Mutations in a nanobody designed against a Sphingomonas DUF6894 protein

The target was a DUF6894 domain-containing protein from Sphingomonas.

Target sequence: MPRFDIHIDDGELTGSGVGCTFPDMDAAVAATVHAASLKAEERALCGHRAQRLVCEVLEHGTKNRRHFDVVLRASIP

Starting nanobody, numbered sequentially along the chain: QVQLVESGGGLVQAGGSLRLSCAASESLSSFSGLGWFRQAPGPEREFVATIDVIVGFIYYRNSVKGRFTISRDNAKNTVYLQMNNMKPEDTAVYYCAARRNPSYQYPNTYHYWGQGTQVTVSS

Co-folded model of the target and the binder:
Amino acid sequence: MPRFDIHIDDGELTGSGVGCTFPDMDAAVAATVHAASLKAEERALCGHRAQRLVCEVLEHGTKNRRHFDVVLRASIP
Amino acid sequence: QVQLVESGGGLVQAGGSLRLSCAASESLSSFSGLGWFRQAPGPEREFVATIDVIVGFIYYRNSVKGRFTISRDNAKNTVYLQMNNMKPEDTAVYYCAARRNPSYQYPNTYHYWGQGTQVTVSS
Repeated sequence: MPRFDIHIDDGELTGSGVGCTFPDMDAAVAATVHAASLKAEERALCGHRAQRLVCEVLEHGTKNRRHFDVVLRASIP
Repeated sequence: QVQLVESGGGLVQAGGSLRLSCAASESLSSFSGLGWFRQAPGPEREFVATIDVIVGFIYYRNSVKGRFTISRDNAKNTVYLQMNNMKPEDTAVYYCAARRNPSYQYPNTYHYWGQGTQVTVSS
């Protein structure tokens, strides 16, 4: 299976998975979205109501990459 | 009873390097993650780095990214923190911690703690 490098930056912490194995880029992206969502949930419980987690997924040995944001916003009246 | 024992603390000059070790009393795979926190005079205990044992993700506080490296040796049940290009602001008591949940950066979500090791960076 191909290997990927994953980066998640919430402005305070940078998370990375170096050489993570996934069946393809779509699976690697889905796992990244999941990890960012868990991180966002933890931050939301600690009072962060607006978050933008900047994510990047790079496939080893290629130029294939995905760059995207995971955004959480709670609008509480 | 889980025990975490830190070692490798001490005095280092600015720009220098130090390597911390955290020996666990059981297999690292029994945890969801292990990490390092630090506490300096004045500020509260702050997250430094964690390694997620299940998915292999590593998280660093942005102020240490590129200077500090967390790693593990599963055969020795040990987690390491390699600290390079150290700065006076890195002076703190460093704590190893372990968790069984998906939390990463907040101390109250970690279940097991070491007693801490002092790191002092002189200018």

All structures and effects on binding described here were predicted by computation, not measured.

The first candidate carried Phe57Tyr, in the nanobody's CDR2 loop. The starting design could not be placed reliably on the target, so the contacts of Phe57 were unknown. The candidate ranked worse than the start. Its placement was also uncertain, leaving no structural explanation for the cost of the added hydroxyl.

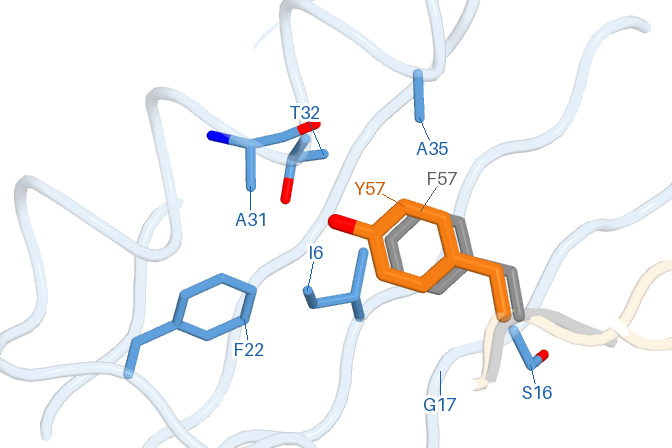
Phe57Tyr, with the old side chain in gray, the new one in orange and target residues, including Ile6, Ser16 and Gly17, in blue. Dashes in these pictures mark polar contacts in a single prediction; the text counts only contacts that most of the models share.

Phe57Ser, again made in the starting design, replaced the same ring with a small polar side chain. It too ranked worse. No dependable binding mode emerged, although the result suggested that the nonpolar ring was useful.

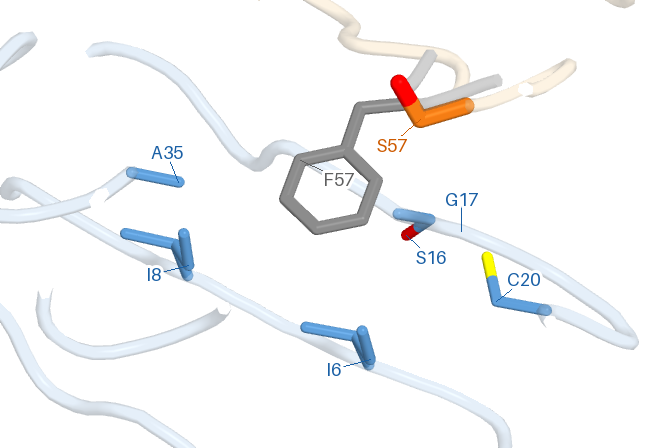
Phe57Ser, shown with target residues including Ile6, Ile8, Ser16 and Gly17.

At the next CDR2 position, whose contacts were likewise unknown, Ile58Thr kept a branched side chain but made it smaller and more polar. The ranking hardly moved, and the mutation was not kept. The nanobody's position remained unresolved.

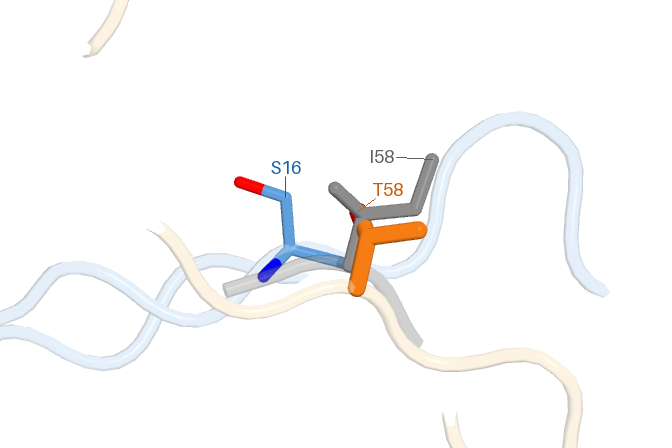
Ile58Thr beside target Ser16.

Tyr59Arg exchanged another CDR2 aromatic residue, with no established partners, for a flexible, positively charged one. This candidate ranked worse than the start. Without a trustworthy model of the complex, loss of the ring could not be distinguished from an effect of the charge.

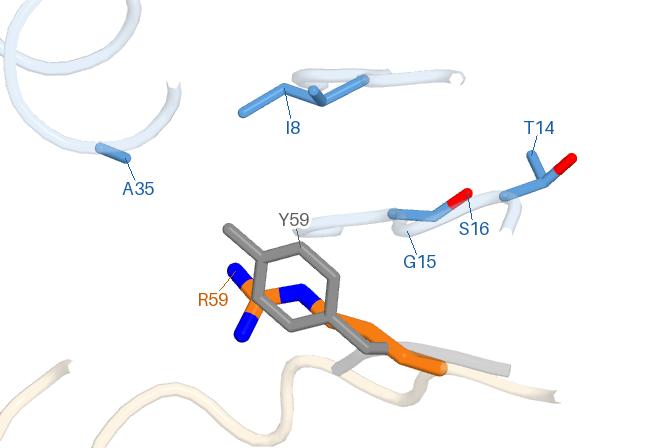
Tyr59Arg with target Ile8, Thr14, Gly15, Ser16 and Ala35.

Ile58Leu moved the side chain's branch point while preserving its size and hydrophobicity. It ranked about level with the start, and isoleucine stayed. Contacts again could not be assigned, but two neutral substitutions suggested some tolerance at this position.

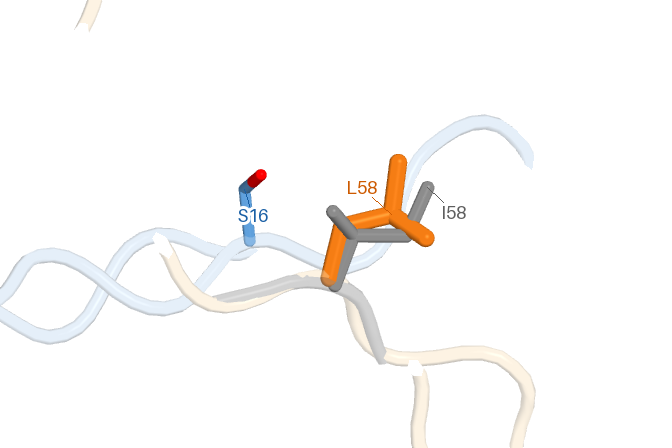
Ile58Leu beside target Ser16.

In CDR3, Thr109Gln lengthened a polar residue whose relation to the target was undefined. The ranking was essentially unchanged, so the start remained the best design so far. Gln109 formed no consistent contact with the target, which may be why it mattered little.

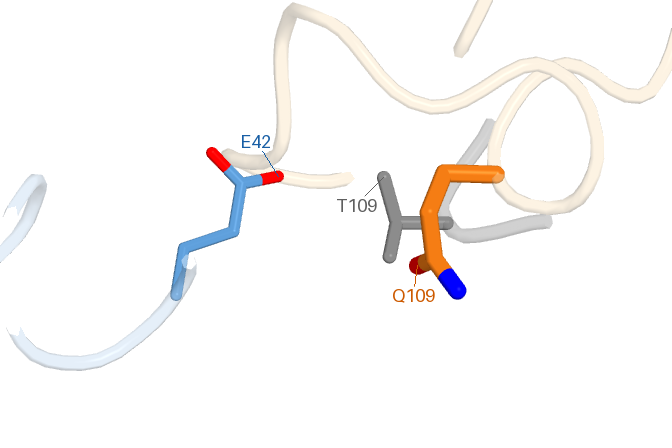
Thr109Gln with target Glu42.

Tyr59Leu put a smaller, aliphatic side chain in place of the CDR2 tyrosine. The result ranked worse than the start, and its orientation on the target was unclear. Together with the arginine result, this hinted that position 59 favored an aromatic ring over length or hydrophobicity alone.

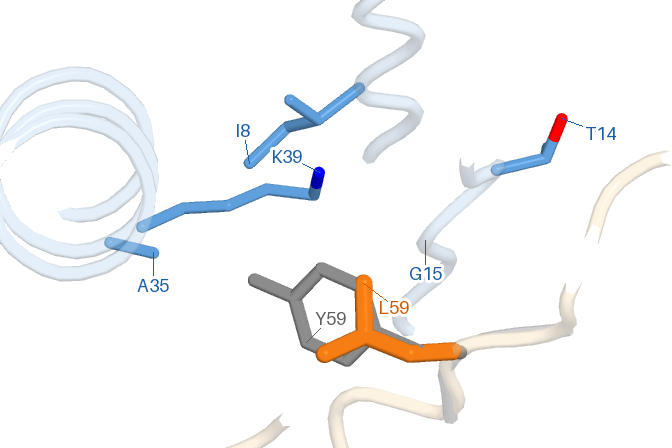
Tyr59Leu with target Ile8, Thr14, Gly15, Ala35 and Lys39.

Phe57Asn substituted a short amide for the phenyl ring of the starting design. It ranked worse. There were no reliable contacts to interpret, but tyrosine, serine and asparagine had all added polarity, pointing to a preference for a nonpolar residue.

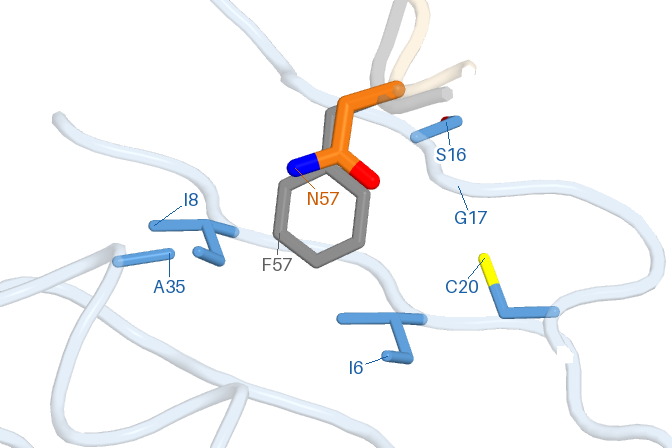
Phe57Asn among target residues including Ile6, Ile8, Ser16 and Gly17.

Gly56Asp added a short acidic side chain to CDR2, at a glycine with no known contacts. The candidate ranked better and became the best design so far. The nanobody could now be placed on the target, yet Asp56 only grazed target Ser16, too little to explain the gain. Replacing a flexible glycine may have restricted the loop to a more suitable shape.

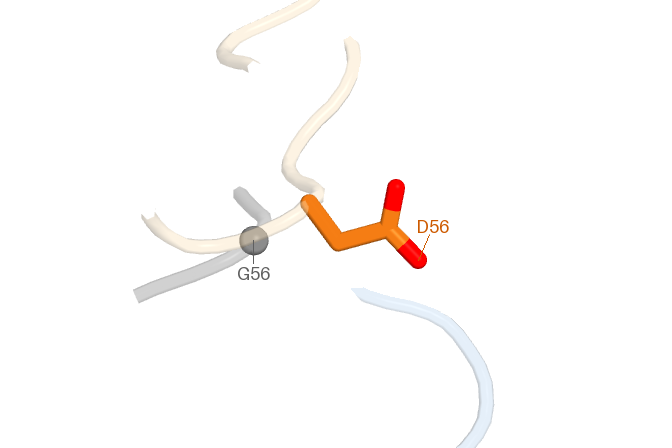
Gly56Asp, with no target residue near enough to be drawn.

Phe57Tyr was then tested with Asp56 in place. In this background, Phe57 lay against target strand residues Ile6, Ser16 and Gly17. The mutant ranked worse than the best design so far, and no longer had a well-defined position. A hydroxyl was probably hard to accommodate against a surface formed partly by isoleucine and glycine, where it could lose water without gaining a hydrogen-bond partner.

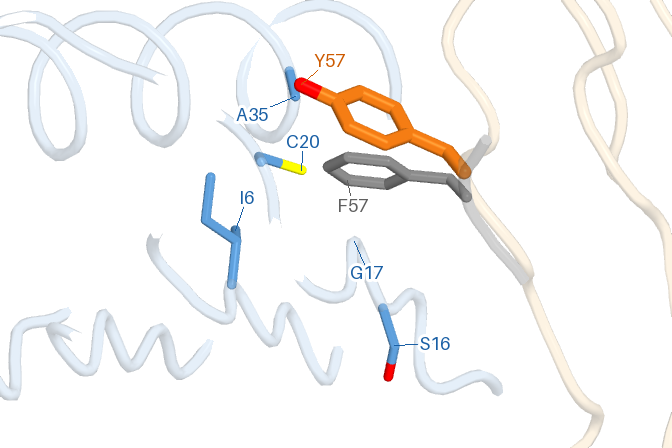
Phe57Tyr with target Ile6, Ser16, Gly17, Cys20 and Ala35.

Tyr104Ile, in CDR3, was also made in the Asp56 design. Tyr104 had rested against Lys39 in a target helix and formed a hydrogen bond with it. This candidate ranked far better, and Ile104 was carried forward with Asp56. Isoleucine gave up that hydrogen bond but still packed against Lys39, and the backbones of nanobody Ile104 and Gln105 gained hydrogen bonds to target Glu42. Nanobody Tyr59 gained contact with target Leu13 and Lys39, while nanobody Arg61 lost contact with Leu13. The compact hydrophobic side chain may have suited the aliphatic stem of the lysine and let both loops settle more closely.

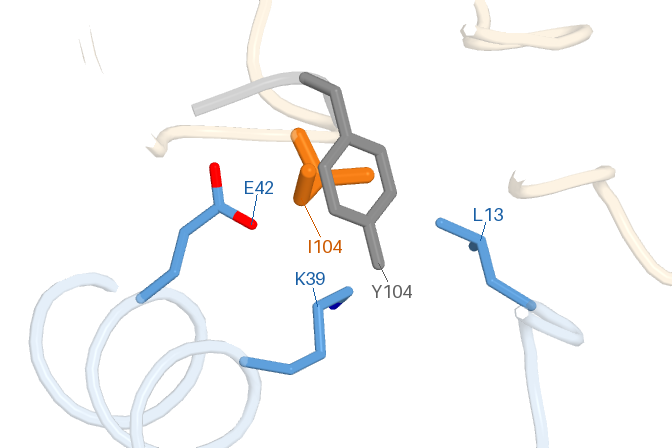
Tyr104Ile with target Leu13, Lys39 and Glu42.

Phe57Asp introduced a negative charge where the ring now covered target Ile6, Ile8, Gly15, Ser16 and Gly17. It ranked far worse than the best design so far. The modelled complex became unreliable, plausibly because a short carboxylate could not cover this largely nonpolar patch and would be costly to bury there.

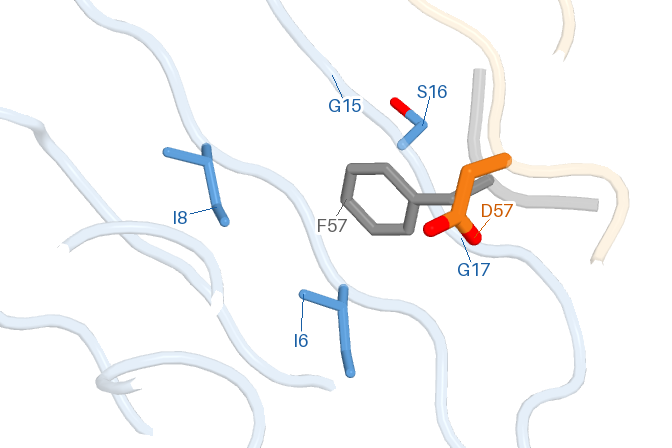
Phe57Asp with target Ile6, Ile8, Gly15, Ser16 and Gly17.

Tyr59Gln replaced a ring that touched target Leu13, Thr14, Gly15 and Lys39. The ranking was far worse. Gln59 hydrogen-bonded to Lys39 but packed only against Gly15, and nanobody Gln105 lost its hydrogen bond to target Glu12. The new polar contact apparently did not make up for a broad surface spanning strand and helix.

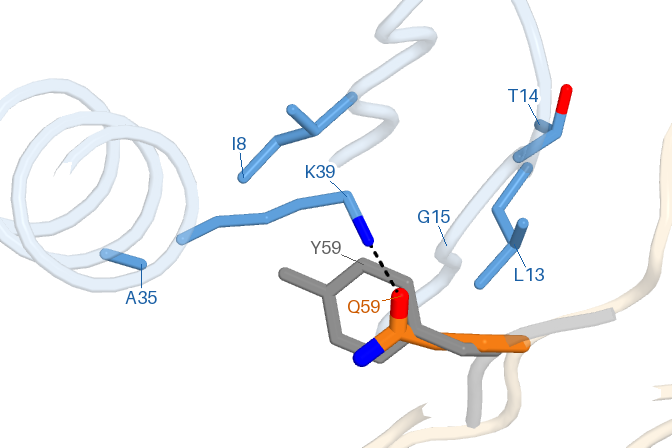
Tyr59Gln among target residues including Leu13, Thr14, Gly15 and Lys39.

Tyr59Trp put a larger ring system in place of the same tyrosine, between target Leu13 to Gly15 and Lys39. This candidate ranked better, and Trp59 joined Asp56 and Ile104 in the best design so far. Tryptophan kept all of the tyrosine's packing partners and also reached target Ile8. Its indole probably filled the space between strands and helix more completely, consistent with the poorer ranking of the nonaromatic replacements.

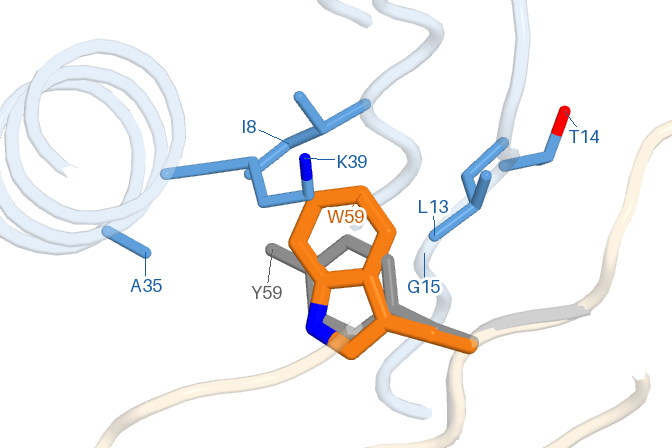
Tyr59Trp with target Ile8, Leu13, Thr14, Gly15, Ala35 and Lys39.

Tyr106Lys altered a CDR3 residue that lay along the target helix at Glu42, Arg43 and Cys46. Against the new best design, it ranked far worse. Lys106 still touched Glu42 and Cys46 but lost Arg43, and formed no salt bridge with the glutamate. Elsewhere, nanobody Asn62 gained a hydrogen bond to the backbone of target Glu12. The likely costs were the loss of flat ring packing and a positive charge placed near Arg43.

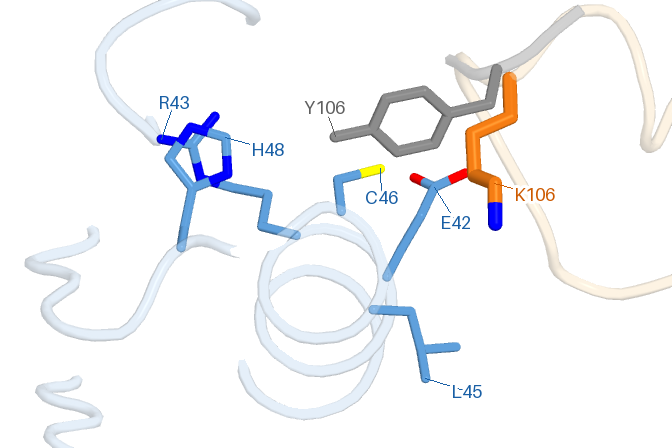
Tyr106Lys with target Glu42, Arg43, Leu45, Cys46 and His48.

Trp59Glu exchanged the indole contacting target Ile8, Leu13, Thr14, Gly15 and Lys39 for an acidic side chain. The candidate ranked far worse, so tryptophan stayed. Glu59 formed a salt bridge with Lys39 and still touched Thr14 and Gly15, but no longer reached Ile8 or Leu13. In CDR3, Ser103 gained a hydrogen bond to target Glu42, whereas Ile104 lost its packing against target Lys39 and Gln105 lost its hydrogen bonds to target Glu12 and Glu42. Charge pairing seemed a poor substitute for hydrophobic coverage, and the ring may also have helped to position CDR3.

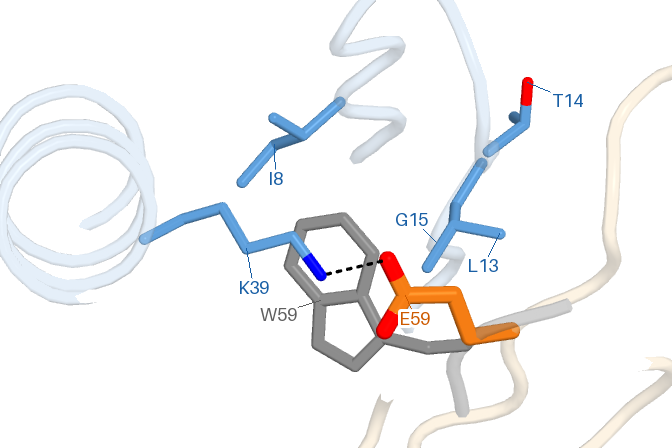
Trp59Glu with target Ile8, Leu13, Thr14, Gly15 and Lys39.

The best design overall was Gly56Asp + Tyr59Trp + Tyr104Ile. It ranked far better than the start and had a confidently predicted interface.

Final sequence: QVQLVESGGGLVQAGGSLRLSCAASESLSSFSGLGWFRQAPGPEREFVATIDVIVDFIWYRNSVKGRFTISRDNAKNTVYLQMNNMKPEDTAVYYCAARRNPSIQYPNTYHYWGQGTQVTVSS

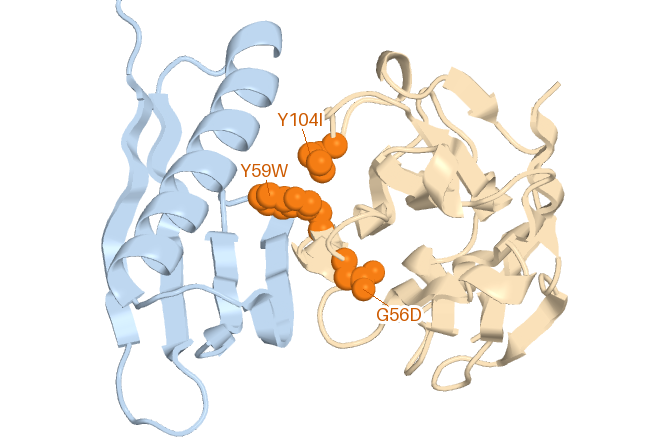
The final complex, with the target in pale blue, the nanobody in pale orange and the side chains that differ from the start as orange spheres.

Overall, the predictions favored a binder that covered the target's strands and adjoining helix with aromatic and hydrophobic side chains. In CDR2, this meant a nonpolar ring at position 57, over target Ile6 and Gly15 to Gly17, and a large aromatic at 59, preferably tryptophan, reaching from target Ile8 and Leu13 to Lys39. In CDR3, it meant a compact hydrophobic residue at 104 against target Lys39, and tyrosine at 106 along target Glu42, Arg43 and Cys46. Aspartate was preferred to glycine at 56, for reasons the contacts did not reveal.

Hydrogen bonds complemented this packing. Nanobody Ile58 and Tyr60 paired backbone to backbone with target Ser16 and Thr14, respectively, which may explain the side-chain tolerance at 58. The backbones of Ile104 and Gln105 bonded to target Glu42, and Gln105 also bonded to target Glu12 and Lys39. In the framework, Asn62 hydrogen-bonded to target Asp9, Gly11, Glu12 and Thr14, while Phe47 touched target Leu13 and Lys65 touched target Thr14, although none of these framework residues was tested. The predictions disfavored added polarity at 57, even a single hydroxyl, and loss of the ring at 59 or 106, even where the replacement at 59 offered a new hydrogen bond or salt bridge.